How does a binder grip a surface where greasy side chains lie among exposed backbone groups and positive charges? Covering the greasy parts is favorable, but each polar group that loses its water needs a new partner. That is the problem posed by this site of strands, helices and loops on UPF0213 protein F3I50_16835, from Gammaproteobacteria. All structures and outcomes here are computed, not measured, and changes in binding reflect how a structure prediction model rates each interface.

Target: MSQQWQLYIVRTAKGSLYTGITTDVMRRFDQHQTGRGARALRGKGPLALVFHCDAGDRASASRLEYQVKQLTRQQKLQLVAGQPVSLESWLGITAGD

Starting nanobody: QVQLVESGGGLVQAGGSLRLSCAASGFTSDNVVFAWFRRAPGKEREFVAAILRIFGDTFYTDSVKGRFTISRDHAKNTVSLQMNSLRPEDTAVYYCAAVNPVLRRYPGYDYWGQGTRVTVSA

This is the structural model for those sequences.
């Protein structure tokens, strides 16, 4: 059985929104906060985890990550404000707009 | 226990202004998204505005952009919605809502206030 992947969004101190996937959001976020995570986030603290949701298996999570990374900053903020249950449904509705 | 209490609703003429406040208590973390929603008579509740508590990032639904401003007061743990250039279609019960994205167990916003009524007369 495949591990459950999650998609998450981290906000940096200056307002950049970083999208990632992982099997353990809290552990990965701790790695980012302590400088042991993504190079792009080093020195960008304080960080905040502003969204996460289940993303299925790794293949599904990777597809969702790609789609979320294509969003504009305003669209990512809409996603964060909406806090959707189903990211796939949200992306389908938002992509049609 | 998290509690949200709205105030500031009332009756106002079209073109006027109101300021809504939401007193928030019981949060153990600053990682909170606050939002205002509204429900007009006979309609479903709709999103109005949101603010990330820590950083102050804001987002608005299109119909209120340029007229409404969501803001926070760090010292008083309040969230406000300044509503300018009000129109009759802004008439609704306005609700304060909140969620901690790290602790979220359910879809959408976990905490809701009781609502405050805003009536905009022609």
């Amino acid at each position: 059985m495949s591990q459950q992947w999650q998609l998450y969004i981290v906000r940096t101190a200056k307002g950049s929104l970083y999208t990632g996937i992982t099997t353990d959001v809290m552990r990965r976020f701790d790695q980012h906060q302590t400088g042991r995570g993504a190079r792009a986030l080093r020195g960008k603290g304080p960080l905040a985890l502003v969204f996460h949701c289940d993303a299925g298996d790794r293949a599904s999570a990777s597809r969702l990550e790609y789609q979320v990374k294509q969003l504009t900053r305003q669209q990512k903020l809409q996603l964060v404000a909406g806090q959707p249950v189903s990211l796939e449904s949200w992306l389908g509705i938002t992509a049609g707009d | 226990q998290v509690q949200l209490v709205e105030s500031g609703g009332g009756l106002v003429q079209a073109g006027g202004s109101l300021r809504l406040s939401c007193a928030a208590s019981g949060f153990t973390s600053d990682n909170v998204v606050f939002a205002w929603f509204r429900r007009a008579p006979g309609k479903e509740r709709e999103f109005v505005a949101a603010i990330l508590r820590i950083f102050g990032d804001t987002f608005y639904t299109d119909s209120v952009k340029g007229r409404f401003t969501i803001s926070r007061d760090h010292a008083k743990n309040t969230v406000s919605l300044q509503m300018n250039s009000l129109r009759p279609e802004d008439t609704a019960v306005y609700y304060c809502a909140a969620v901690n994205p790290v602790l979220r167990r359910y879809p959408g916003y976990d905490y809701w206030g009781q609502g405050t009524r805003v009536t905009v007369s022609a």

Numbering is sequential along each chain, not by an antibody scheme. Initially, the binder's F47, A50, F59 and Y109 gather around target A81, while binder D57 pairs with target R11 and R73. The CDR3 loop meets target residues including V50, H52 and Q83.

## Variant 1

What happens with I54L in CDR2 and P101L in CDR3?

Result: The variant ranks better and becomes the best design so far. Binder P101 rests against target V50, whereas L101 spans target L49, V50, F51 and H52 and keeps the backbone hydrogen bond to H52. Binder L54 grazes target L47 and A48, where isoleucine has no steady contact. Elsewhere, binder F59 trades target Q78 for L77, and binder V102 loses target M26 and L49. The wider reach of L101 plausibly helps, though the mutations are not separated.

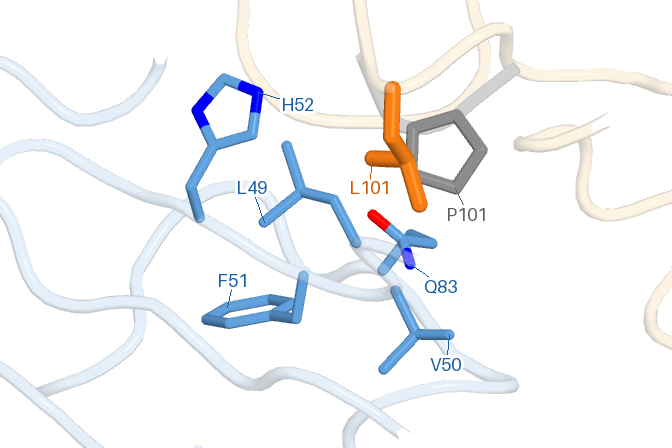
P101L beside target L49, V50, F51 and H52, with the old side chain gray, the new one orange and target residues blue. Only one of the repeated predictions is pictured each time, with dashes for its possible hydrogen bonds; the discussion ignores those that don't recur across predictions.

## Variant 2

How does CDR3 respond to V99Y and L101I?

Result: Predicted affinity falls sharply. Binder V99 normally lies against target Q83, and L101 along the target strand, but the model cannot place this variant reliably. Tyrosine's bulk or isoleucine's branching near the backbone may spoil the fit.

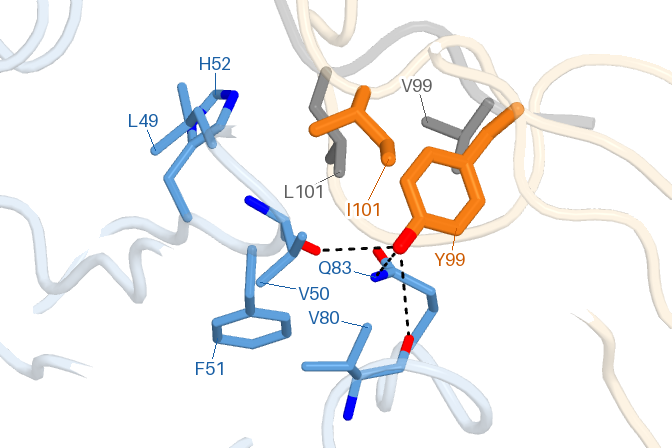
L101I and V99Y with target L49 to H52, V80 and Q83.

## Variant 3

What follows from D30N in CDR1 and D110S in CDR3?

Result: This pair is expected to help greatly, and both mutations are carried forward. Neither position touches the target steadily before or after, so contacts do not explain the gain. Replacing two acids with neutral polar groups might alter loop shape or longer-range electrostatics.

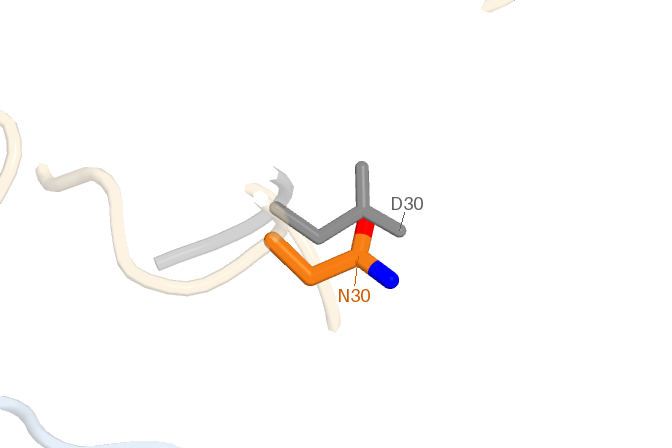
D30N, with no target residue close enough to draw.

## Variant 4

What do G108I and Y109D, neighbors in CDR3, do?

Result: The variant ranks far worse. In the best design so far, binder G108 brushes target Q83, while binder Y109 leans on Q83 and hydrogen-bonds to the backbone of target A81. With the mutations, the pose becomes uncertain. Isoleucine may crowd the loop, and aspartate lacks tyrosine's ring and reach.

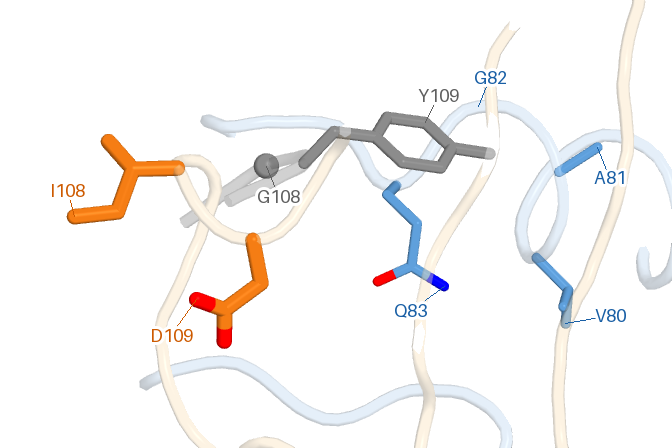
Y109D and G108I near target V80, A81, G82 and Q83.

## Variant 5

How does D57P in CDR2 fare alongside G108K in CDR3?

Result: By the model, binding is much less likely, and no dependable pose emerges. Proline cannot make the salt bridges that binder D57 forms with target R11 and R73. Lysine also puts a long, charged chain where glycine skims target Q83. Either could be responsible.

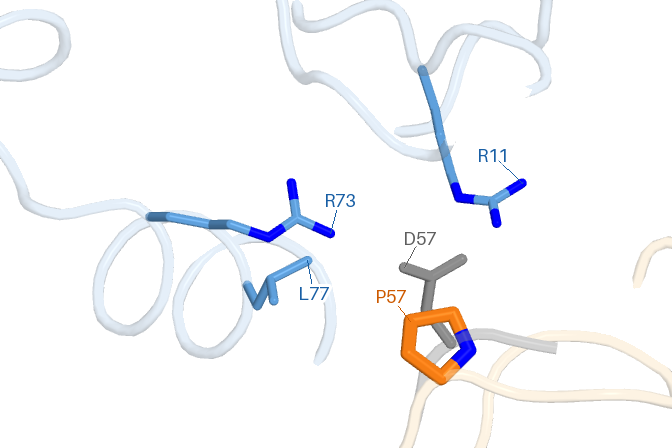
D57P with target R11, R73 and L77.

## Variant 6

What if F59Y in CDR2 accompanies G108I?

Result: The pair is expected to hurt badly. Binder F59 lies on target A81 beforehand, and the new contacts cannot be read with confidence. Tyrosine adds only a hydroxyl, so suspicion falls on the recurring loss of glycine beside target Q83, although F59Y is not cleared.

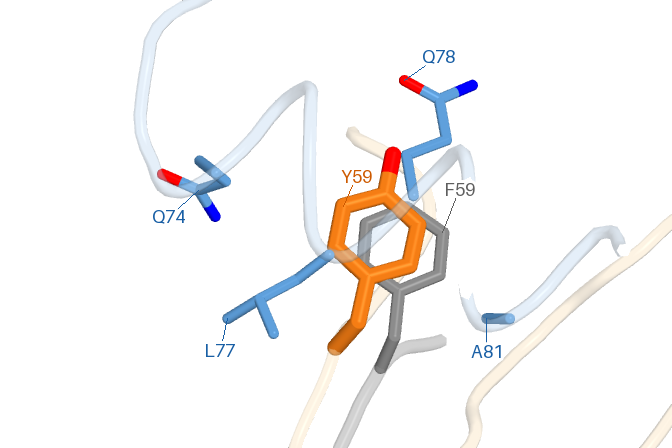
F59Y with target Q74, L77, Q78 and A81.

## Variant 7

Where do V33Y in CDR1 and G108L in CDR3 lead?

Result: Predicted affinity drops steeply, and the binder's placement is unresolved. Binder V33 lightly touches target V50 and Q83, and binder G108 also just reaches Q83. Light contact need not mean spare room, and these larger replacements may not fit.

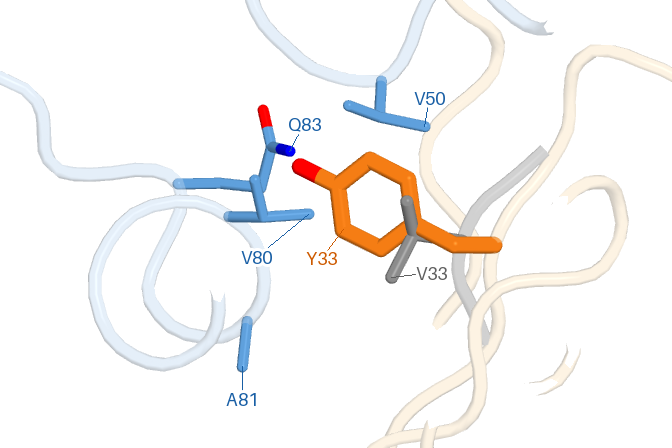
V33Y laid onto the earlier design's pose, with target V50, V80, A81 and Q83.

## Variant 8

What comes of V33I together with the reversion L101P?

Result: This variant ranks far below the best design so far. Binder I33 now presses on target Q83, but P101 keeps only its packing on target V50 and its backbone bond to H52. Binder V102 regains target L49, while binder L52 loses target V50. Reduced coverage of the strand is the likely cost.

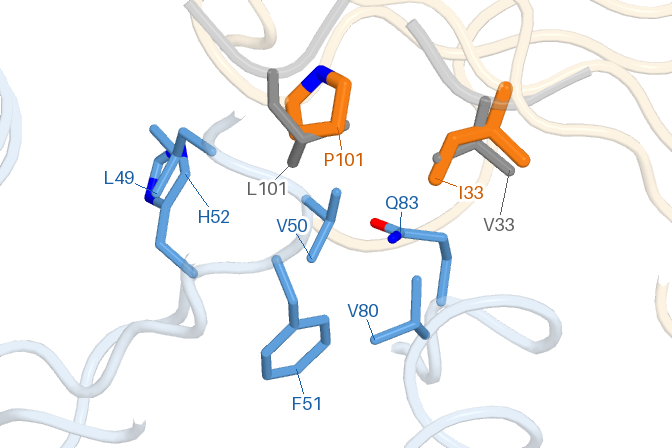
L101P and V33I with target L49 to H52, V80 and Q83.

## Variant 9

How do two new CDR3 charges, V99K and Y109D, affect the design?

Result: The model finds binding far less likely and settles on no trustworthy arrangement. Both original side chains cover target Q83, and the tyrosine also bonds to the backbone of target A81. Burying charges there without partners would probably be costly.

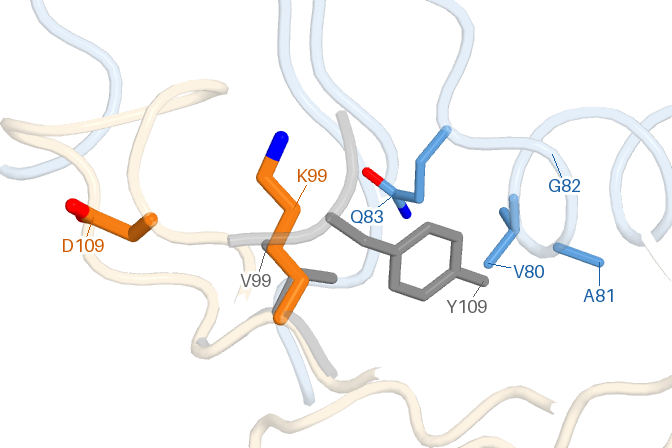
Y109D and V99K laid onto the earlier design's pose, near target V80 to Q83.

## Variant 10

What about two other CDR3 charges, N100D and Y106E?

Result: Predicted affinity rises sharply, making this the best design so far. Neither position has a steady target contact, before or after. Elsewhere, binder F59 gains target Q74 and binder Y109 gains packing on target A81, while binder R104 loses a hydrogen bond to target Q83. These shifts do not clearly explain the gain, which may come indirectly from loop shape or charge.

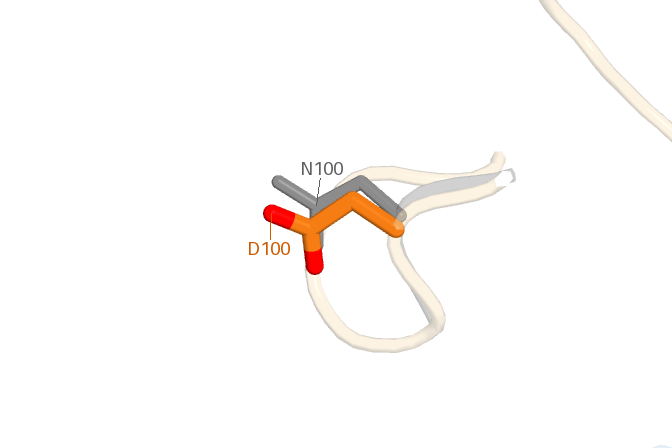
N100D, with no target residue near enough to appear.

## Variant 11

What is the effect of L52Y in CDR2 and L101Y in CDR3?

Result: The variant ranks much worse, without a reliable pose. Both binder leucines sit against target V50, and L101 also covers target L49, F51 and H52. Rigid rings with polar tips may fit this patch less well than flexible aliphatic chains.

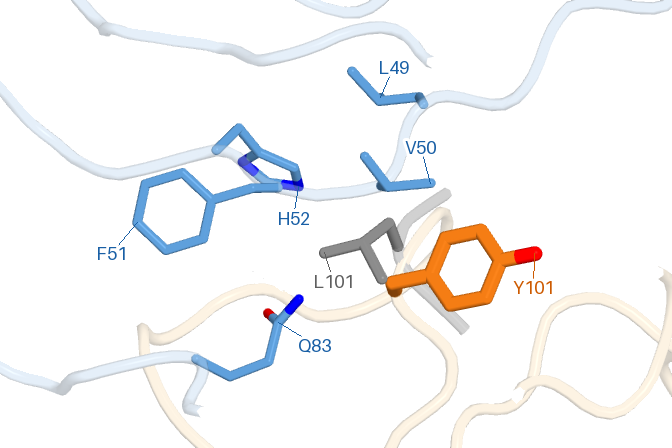
L101Y with target L49 to H52 and Q83.

## Variant 12

What happens when CDR3 takes the reversions L101P and S110D?

Result: They are expected to hurt substantially, and the model is unsure where the binder sits. The leucine that covers target L49 to H52 is gone, and an acid replaces binder S110, which has no steady contact. Each undoes part of an earlier favorable pair, so both may contribute.

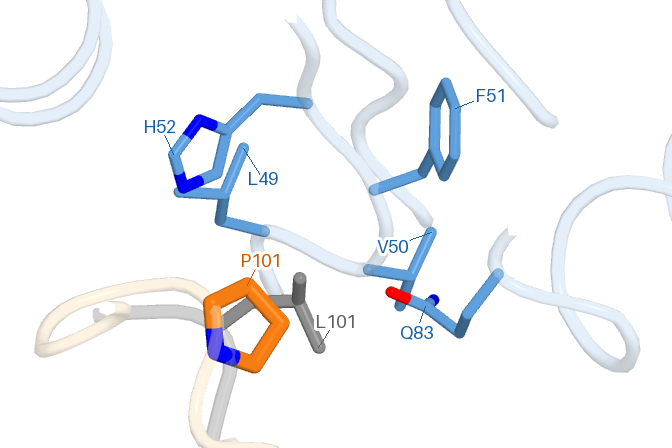
L101P with target L49 to H52 and Q83.

## Variant 13

How does V33I fare when paired with P107N in CDR3?

Result: Predicted affinity is about unchanged, and neither mutation is kept. Binder I33, like valine, only grazes target V50, V80 and Q83. Binder N107 retains proline's contact with target V85 and adds a hydrogen bond to its backbone. Losses may offset that bond: binder N31 and L52 stop packing against target L49 and V50, respectively, and binder D57 loses its salt bridge to target R73. Tolerance of V33I here points toward L101P as the problem in variant 8.

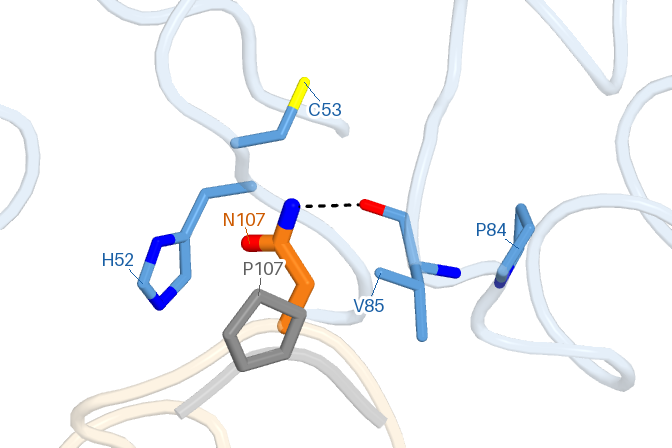
P107N with target H52, C53, P84 and V85.

## Variant 14

What do A50E and F59M do in CDR2?

Result: Binding becomes much less likely by the model, which offers no convincing pose. Beforehand, binder A50 sits against target A81, and binder F59 spreads over the target helix at Q74, L77, Q78 and A81. Glutamate may force a charge into a tight space, while methionine gives up the ring's broad face.

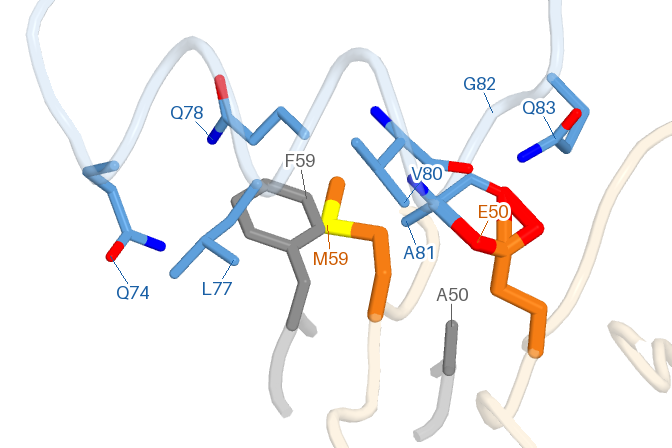
F59M and A50E with target Q74, L77, Q78 and A81.

## Variant 15

How do the reversions N30D in CDR1 and L101P in CDR3 play out?

Result: The design ranks far worse. Binder N30 by now brushes target L47 and A48, which D30 does not. Proline again narrows packing to target V50, keeping the backbone bond to H52. Although binder V102 picks up target L49, binder N31 loses target F29 and L49, including its hydrogen bond. Both mutations may loosen the hold on the strand.

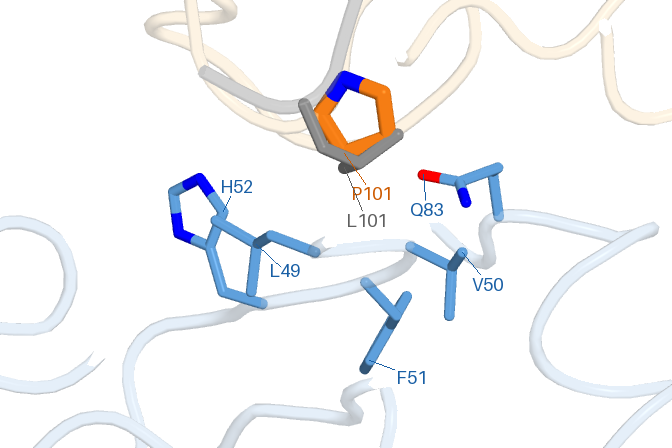
L101P beside target L49, V50, F51 and H52.

## Variant 16

What follows from L101F and G108L in CDR3?

Result: Predicted affinity falls a long way, and the bound arrangement is in doubt. Phenylalanine replaces the leucine on target L49 to H52, and leucine replaces the glycine beside target Q83. Every variant lacking that glycine fares poorly, so phenylalanine's own effect remains unknown.

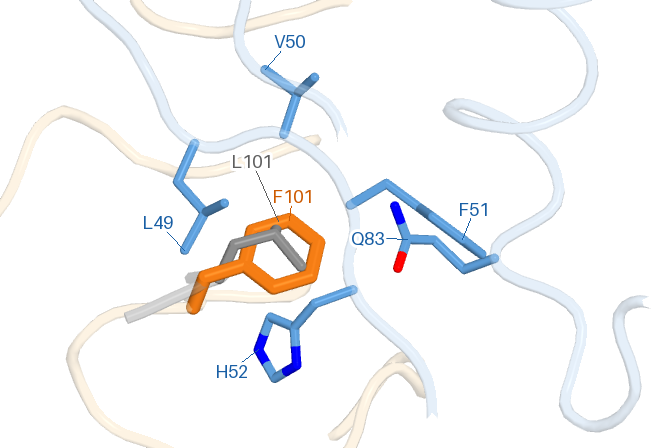
L101F with target L49 to H52 and Q83.

## The resulting design

The overall best is variant 10, which carries D30N, I54L, N100D, P101L, Y106E and D110S. It ranks far better than the start and has a confidently predicted interface.

Final nanobody: QVQLVESGGGLVQAGGSLRLSCAASGFTSNNVVFAWFRRAPGKEREFVAAILRLFGDTFYTDSVKGRFTISRDHAKNTVSLQMNSLRPEDTAVYYCAAVDLVLRREPGYSYWGQGTRVTVSA

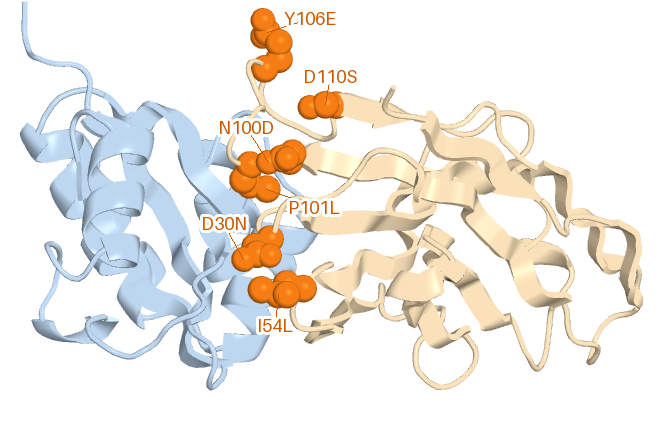
The whole final complex, with the target pale blue, the binder pale orange and side chains that differ from the start as orange spheres.

Along the target strand from L49 to H52, the predictions favor aliphatic packing combined with hydrogen bonds to the backbone. Binder L101 and L52 supply the packing, and binder N31, R104 and the L101 backbone supply the bonds. Around target A81 and Q83, they favor small binder residues (A50, V99 and G108) among aromatic ones (F47, F59 and Y109). Binder F55 covers target R11 and its surroundings, and an acid at binder position 57 complements target R11 and R73.

Outside the main contacts, the model prefers the binder pairs N30 with S110 and D100 with E106. One pair removes acids and the other adds them, so no simple net-charge rule follows. Because mutations come in pairs, individual blame is an inference, but the predictions argue against proline at binder position 101, bulk at 108, charges at 50, 99 or 109, and losing the acid at 57.